# A minibinder against a Maribacter response regulatory domain

The target is a response regulatory domain-containing protein from Maribacter, possibly just one domain of it.

Target sequence: MNQNPLVWIIDDDDISKYIIRKNLQQLSITNVVEFSDSLEPLKGITKNIDSVDKLPDIILLDLNMPILDGFEFMEEFKILNKEIAKEIHIYMLTSSLSSNDLVRANSYPEISEYLIKPIAFQSLETIVKNILQN

Starting binder: MSDDDLDELVQFEIVLSNGEVFHAAGVYIKKSGEAYIMASNEKYGLVKLRYKINDPDLDDYELIKAEVDNPDLDLEEMARQAMRAYREALRSR

Folding the sequences together gives this model.
């Protein structure tokens, strides 16, 4: 039973990551890894595909990133996820939900929920609480 | 970046003269003397504001960078109201 789940934050904005990290700290979640792009976390998953303890329990994934956006991350992730012996919960972060983004996001069963930035403390509290109950 | 570098994180709402409401978070970075406010609204999307802070009461400040999703946003009003709301949120902690 893990009371300090591994959380990955994938967001190119340092302030967005600060807000999330600070809120997670208030929830006693300190096992946090930050990525400023989509490529390094994908490499990390590939490298550790057989080492589930090194893979995240939660990914907070920004939709709007340069080079490889959140949906492009999901295209690569869903391929890798077929080989992962662990459930990884992905929460997509966005500035607002367009109808097209909502429809596209719903095509990925791996995405647990879509959240509006800046993410509220209560939203993170709910996410963590749900993971810890499993 | 460490928790010692972050200070004055608060979450608050910003209300513009046209009645639109933004959900916002603000942080102050002690090392640089800068404040960052991130806010969003369904109509205008995401707004990121960076200020140089010249006094501890946040009365003397300068907007030094803005990233705005929707160019229809009145940036001058947004920058002023965001700082006002941030200041009020800090005082009510």
């Amino acid at each position: 039973m893990n009371q300090n789940p591994l959380v990955w934050i994938i967001d190119d904005d340092d302030i967005s990551k600060y807000i999330i990290r600070k809120n997670l700290q208030q929830l006693s979640i300190t096992n946090v890894v930050e990525f400023s792009d989509s490529l390094e976390p994908l490499k990390g998953i590939t490298k550790n595909i057989d080492s589930v303890d090194k893979l995240p329990d939660i990914i907070l994934l920004d939709l709007n990133m340069p080079i490889l956006d959140g949906f492009e991350f999901m295209e690569e992730f869903k391929i890798l996820n077929k080989e992962i012996a662990k459930e990884i919960h992905i929460y997509m972060l966005t500035s607002s939900l367009s109808s097209n983004d909502l429809v596209r996001a719903n095509s990925y069963p791996e995405i647990s929920e879509y959240l509006i930035k800046p993410i509220a403390f209560q939203s993170l509290e709910t996410i963590v609480k749900n993971i810890l109950q499993n | 970046m460490s928790d010692d570098d972050l200070d004055e994180l608060v979450q608050f709402e910003i209300v513009l003269s046209n009645g639109e409401v933004f959900h916002a978070a603000g942080v102050y970075i002690k090392k640089s003397g800068e404040a960052y406010i991130m806010a969003s609204n369904e109509k205008y999307g995401l707004v990121k504001l960076r200020y140089k802070i010249n006094d501890p009461d946040l009365d003397d400040y300068e907007l030094i960078k803005a990233e705005v999703d929707n160019p229809d946003l009145d940036l001058e009003e947004m920058a002023r109201q965001a700082m006002r709301a941030y200041r009020e949120a800090l005082r009510s902690r």

Every structure and outcome here is a computed prediction, with nothing measured in the lab.

## The binder's sheet and its surroundings

The first mutant, A24→Y in the binder's second strand, is predicted to be severely damaging. The alanine only grazes target P118, and with tyrosine in its place the binder has no reliable placement on the target. There is probably too little room for a ring here. The starting design remains the parent, the best design so far and the basis for each comparison.

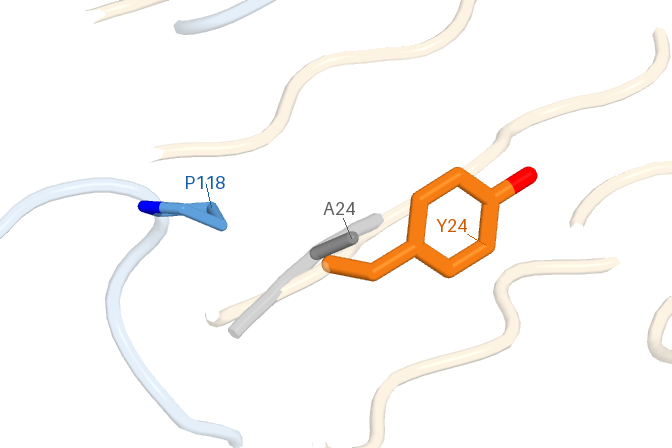
Binder A24→Y beside target P118, with the old side chain in gray, the new one in orange and the target in blue. Dashes in these pictures mark polar contacts in a single prediction; the description keeps to bonds found in a majority of the models.

P56→E, in a binder loop, is predicted to be tolerated. Neither proline nor glutamate keeps up any contact with the target, which may be why the added charge and backbone freedom make little difference. The parent is unchanged.

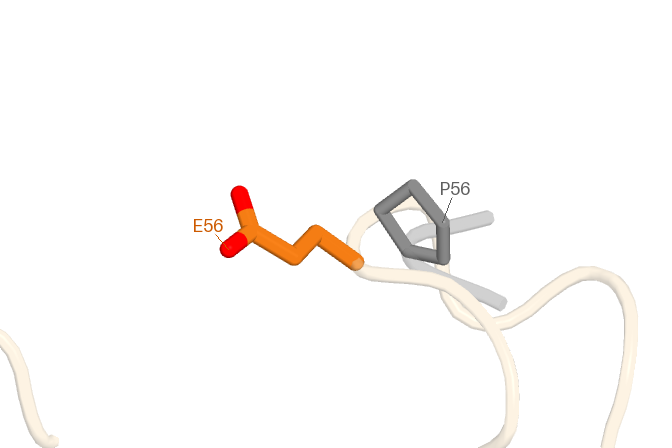
Binder P56→E, with no target residue near enough to draw.

In the third strand, A39→V is predicted to be advantageous and becomes the parent. The alanine brushes target P118, whereas valine has no lasting target contact, so the benefit looks indirect. Binder Q11 now rests against target F121, binder S40 against target I116 and binder E42 against target L97. In exchange, binder Q11 loses its hydrogen bond to the backbone of target I119, and binder M38 leaves target K117. Valine generally suits strands and may adjust how the sheet sits.

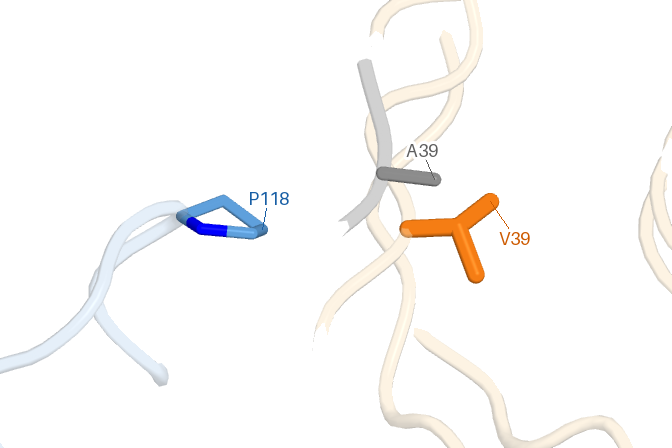
Binder A39→V near target P118.

The prediction for V21→E, in the second strand, is neutral. Swapping a hydrophobic side chain for an acid is a substantial chemical change, but neither engages the target. The substitution is not carried forward.

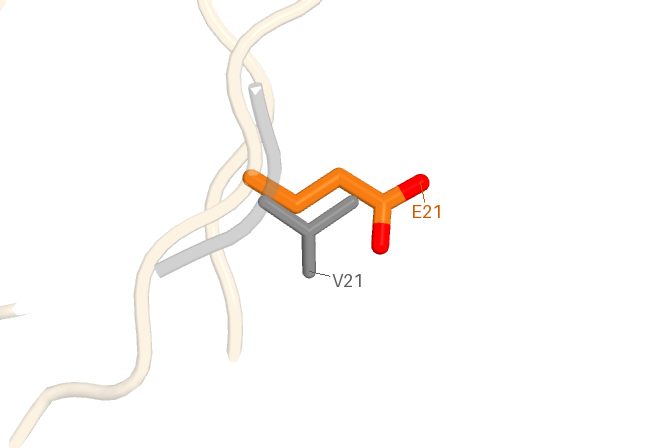
Binder V21→E, with no target residue in drawing range.

Y36→L, in the third strand, is predicted to be highly damaging and is dropped. The tyrosine lies against target I15, while the leucine mutant yields no dependable model of the complex. Since leucine is also hydrophobic, the position seems to need something more, perhaps the reach and flat face of the ring.

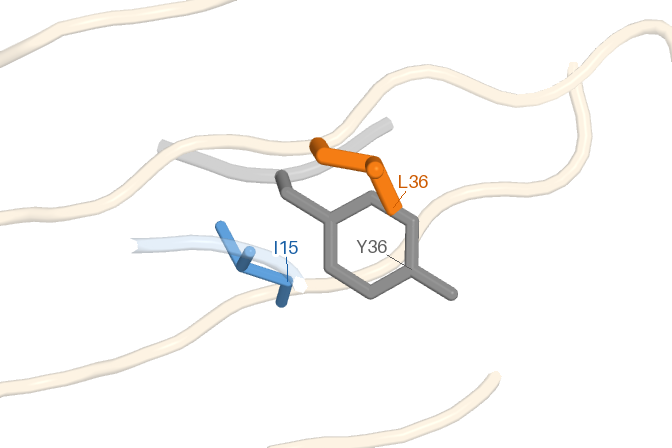
Binder Y36→L next to target I15.

Severe damage is predicted for H23→K in the second strand, so histidine stays. It sits against target P118 in the parent, and with lysine the binding arrangement becomes uncertain. A compact ring is a natural partner for proline, and a flexible, charged chain is plausibly a poor replacement.

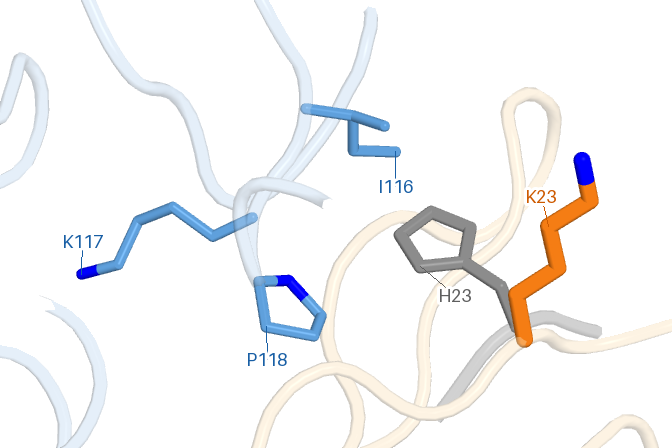
Binder H23→K laid onto the parent's pose, with target I116, K117 and P118.

## Around target D13, I15 and Y18

K48→N, in the fourth strand, is predicted to be strongly damaging. The lysine forms a salt bridge with target D13, despite lying near the positive charge of target K117. Asparagine is shorter and neutral, and it ends up against target I19 as the binder shifts. Binder L9 loses target I19, and binder Q11 loses both its packing and its hydrogen bond with target F121. The salt bridge may therefore help hold the whole interface in register, and the parent keeps its lysine.

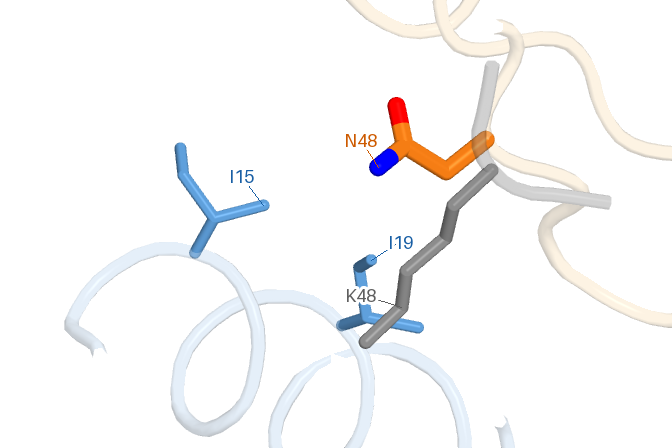
Binder K48→N with target I15 and I19, the parent laid onto the mutant's pose.

Putting a ring on the second strand with I29→F is predicted to be advantageous. Isoleucine only just reaches target I15, but phenylalanine settles against both I15 and Y18 on the target helix. The larger side chain probably covers hydrophobic surface that isoleucine leaves open. This mutant is the new parent.

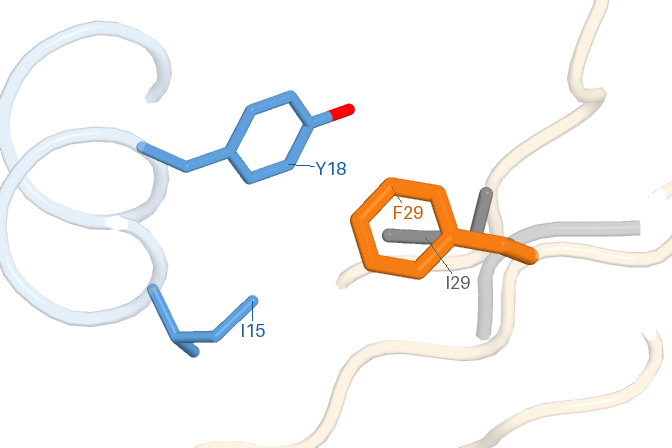
Binder I29→F with target I15 and Y18.

The third-strand reversion V39→A is predicted to be tolerated. Alanine again skims target P118. Binder D7 gains a salt bridge with target K22 and binder K48 nestles against target D13, though binder E67 brings a like charge near that aspartate. Meanwhile binder F29 and M38 slip off target I15, and binder S40 off target I116. These changes may cancel, and valine's earlier advantage seems to depend on the surrounding sequence. The parent retains valine.

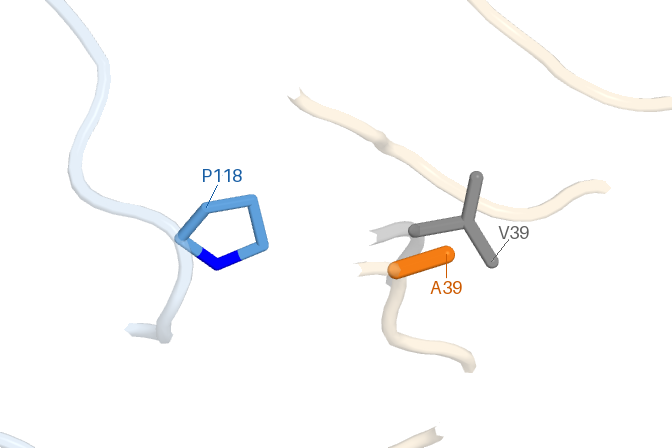
Binder V39→A near target P118.

Together, E42→Y in a loop and K48→Y in the fourth strand are predicted to be damaging, and neither is kept. Binder E42 leans on target L97, whereas Y42 makes only glancing contact with target L97 and I116. Binder Y48 hydrogen-bonds to target D13 and lies against it and target I15, but the salt bridge is gone. Losing the charge would fit the asparagine result, although the loop substitution could also be responsible.

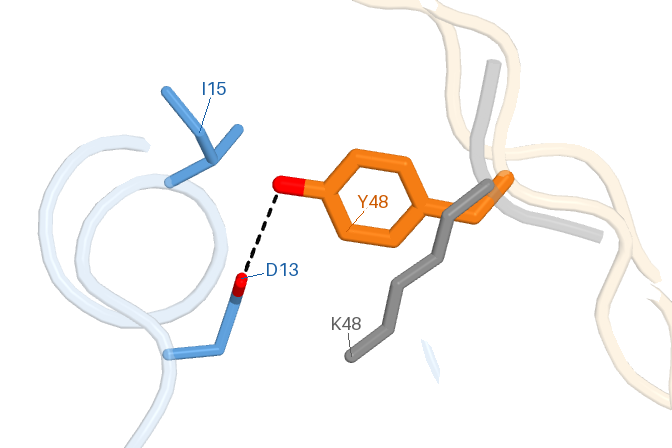
Binder K48→Y with target D13 and I15.

## The target's loops and the rim of the site

L46→D, in the fourth strand, is predicted to be very damaging and is discarded. The leucine makes a main-chain hydrogen bond with the backbone of target S95 and fits against target S95 and K117. With aspartate, no trustworthy pose emerges. A nearby lysine might seem to invite an acid, but this spot probably needs nonpolar bulk to shelter the backbone pairing.

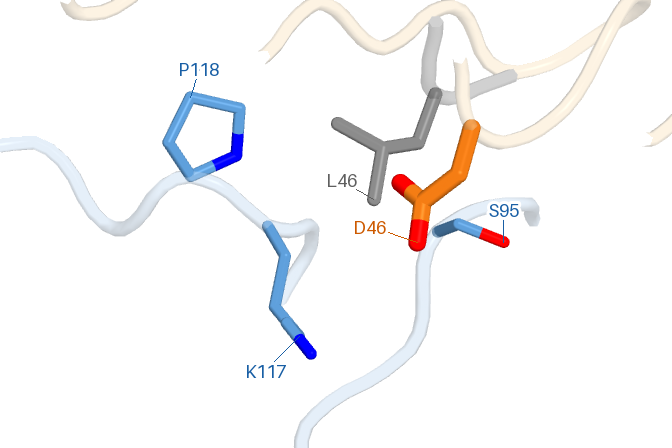
Binder L46→D among target S95, K117 and P118.

For S40→N in the third strand, the predicted effect is damaging. Serine touches target I116 and hydrogen-bonds to the backbone of target K117. Asparagine keeps both interactions, presses against K117 and adds a bond to the backbone of target S95. Elsewhere, binder Q11 regains its bond to target I119 and binder K48 its packing with target D13, while binder E42 leaves target L97 and binder D69 loses a hydrogen bond to target S95. The contacts do not clearly explain the decline, though the larger amide may crowd the site. Serine stays.

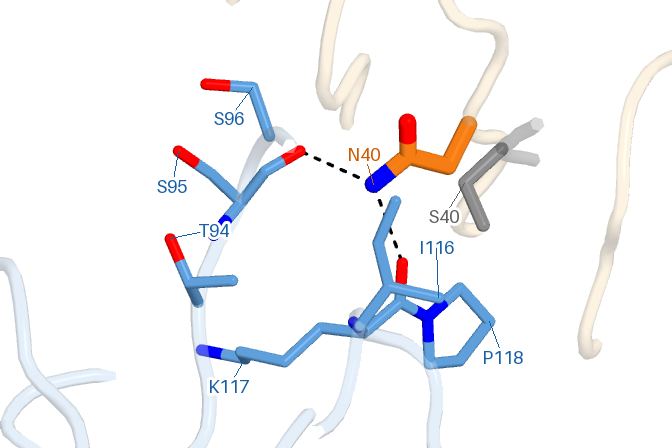
Binder S40→N between target T94–S96 and I116–P118.

Q11→E, in the first strand, is predicted to be advantageous and joins the parent. By this stage the glutamine is only loosely in touch with target N23, I119, A120 and F121. Glutamate fits against target A120 and F121 and hydrogen-bonds to the F121 backbone, and binder K48 gains packing with target D13. A carboxylate is a strong acceptor for a backbone NH, which may explain the gain from so small a change in shape.

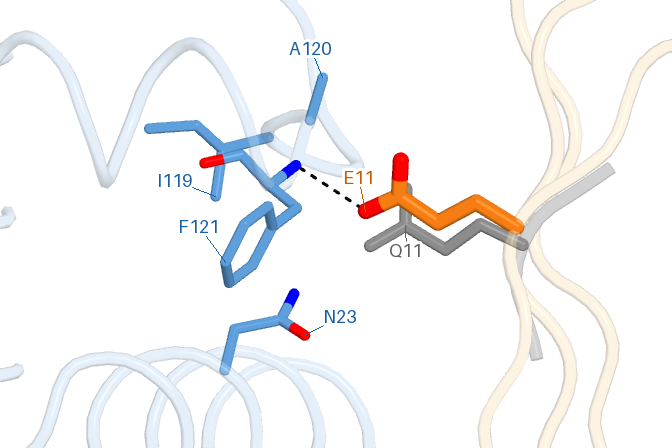
Binder Q11→E with target N23, I119, A120 and F121.

At the binder's N-terminus, M1→Y is predicted to be tolerated. Methionine contacts target I15, while tyrosine spreads over target D14, I15 and Y18 and hydrogen-bonds to the D14 backbone. The extra contact brings no clear benefit, perhaps because a mobile chain end is costly to pin down. The parent keeps methionine.

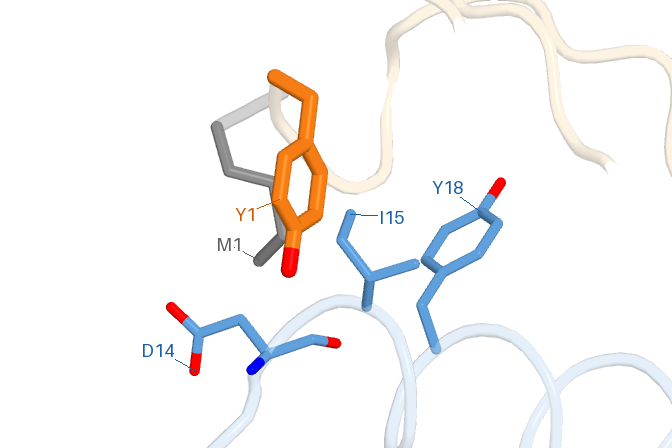
Binder M1→Y with target D14, I15 and Y18.

## Between the target's helix and loops

The double mutant F29→R and L46→F, in the second and fourth strands, is predicted to be severely damaging and is set aside. Arginine gives up the ring's contact with target Y18 and scarcely reaches target I15. Binder F46 preserves leucine's interactions and also meets target P118. Around them, binder L6 replaces binder D7 at target Y18, binder V27 meets target I15, and binder K48 moves away from target K117. Uncovering the helix is the likelier cause, but neither substitution is tested alone.

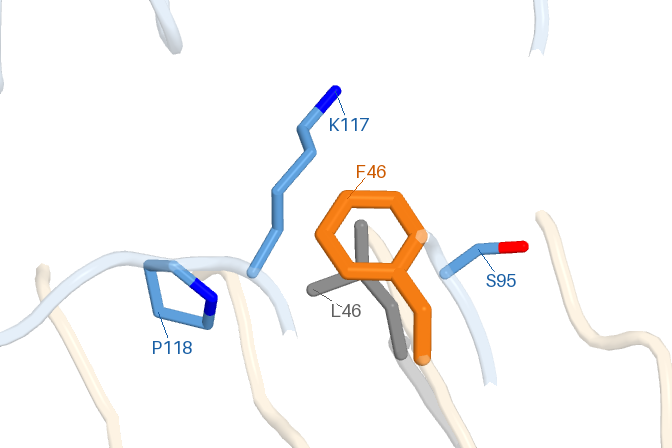
Binder L46→F with target S95, K117 and P118.

Pairing M38→Q with S40→V in the third strand is predicted to be damaging, so the parent stands. Methionine spans target I15, S16 and P118, while glutamine holds on to P118 and hydrogen-bonds to S16 but loses I15. Valine lies along target I116, K117 and P118, yet has no hydroxyl to make serine's bond to the K117 backbone. Either loss could contribute.

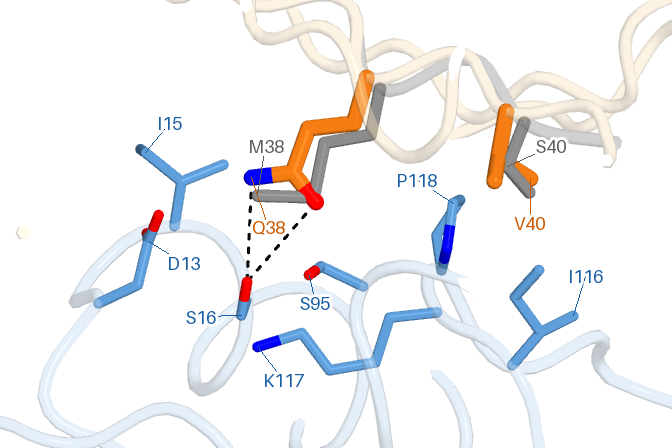
Binder M38→Q and S40→V, with target residues including I15, S16, I116, K117 and P118.

S40→I on its own is predicted to be highly damaging and is not retained. Isoleucine lacks serine's hydrogen bond and sits against target P118 and A120 instead of I116. Binder A25 loses target P118, and binder L46 loses both its backbone pairing with target S95 and its contact with target K117, although binder K48 picks up target I15. Along with the asparagine and valine mutants, this suggests a tight site where extra bulk disturbs the neighbors.

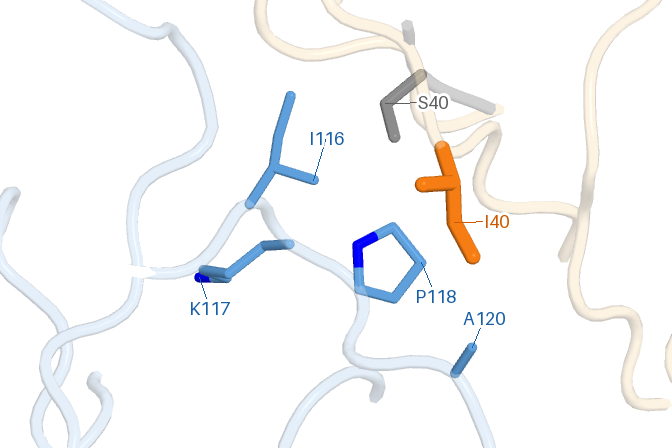
Binder S40→I with target I116, K117, P118 and A120.

I14→V in the first strand, combined with M38→Y in the third, is predicted to be advantageous, and both are carried forward. Neither side chain at binder position 14 has a persistent target contact. Binder Y38 keeps methionine's contacts with target I15 and P118, gives up target S16, and reaches target I19 and D13, hydrogen-bonding to the latter. Binder D7 lets go of target Y18, and binder K48 loses its packing with target D13 but keeps the salt bridge. Tyrosine's ring and hydroxyl plausibly suit this hydrophobic patch with an acidic edge, though an effect of binder V14 through the fold cannot be excluded.

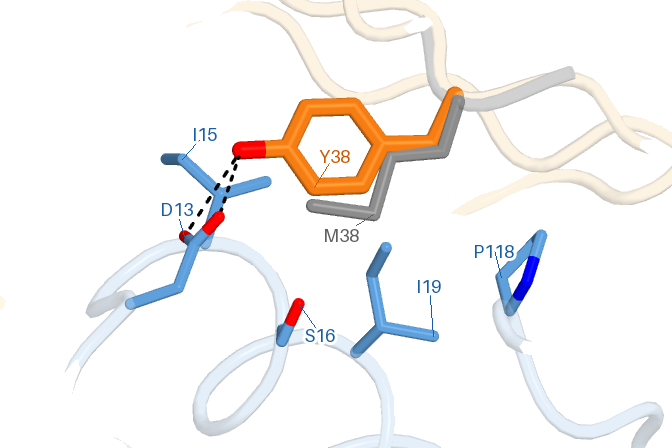
Binder M38→Y with target D13, I15, S16, I19 and P118.

## The interface as a whole

The best design of the series carries Q11→E, I14→V, I29→F, M38→Y and A39→V. It ranks far above the start, and its interface is predicted with confidence.

Final binder: MSDDDLDELVEFEVVLSNGEVFHAAGVYFKKSGEAYIYVSNEKYGLVKLRYKINDPDLDDYELIKAEVDNPDLDLEEMARQAMRAYREALRSR

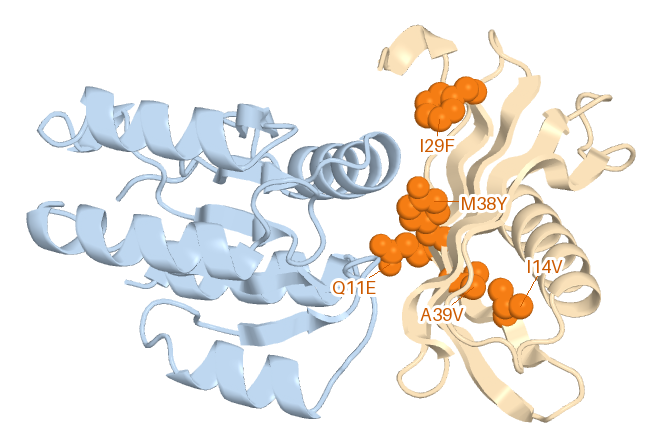
The final complex, with the target in pale blue, the binder in pale orange and side chains that differ from the start as orange spheres.

The predictions favor a sheet that covers the target's hydrophobic I15, Y18, I19 and P118. Aromatic side chains at binder positions 29, 36 and 38 supply much of that cover, helped by binder L9, A25 and V27. Polar anchors flank the patch: binder K48 offers a positive charge and binder Y38 a hydroxyl to target D13, while the acidic binder E11 hydrogen-bonds to target N23 and the backbone of target F121. Along the target's loops, the models prefer a small hydroxyl at binder position 40 for the backbone of target K117, and leucine at binder position 46, where the main chain pairs with target S95. Histidine is favored over lysine at binder position 23, beside target P118 and A120.

The same predictions argue against bulk at binder positions 24 and 40, an acid at 46, removing the ring at 36 or the charge at 48, and probably arginine at 29. Acids at binder positions 21 and 56 and extra contact at the N-terminus make little difference. What this target is expected to reward is close aromatic cover of its helix, with the polar anchors on either side left in register.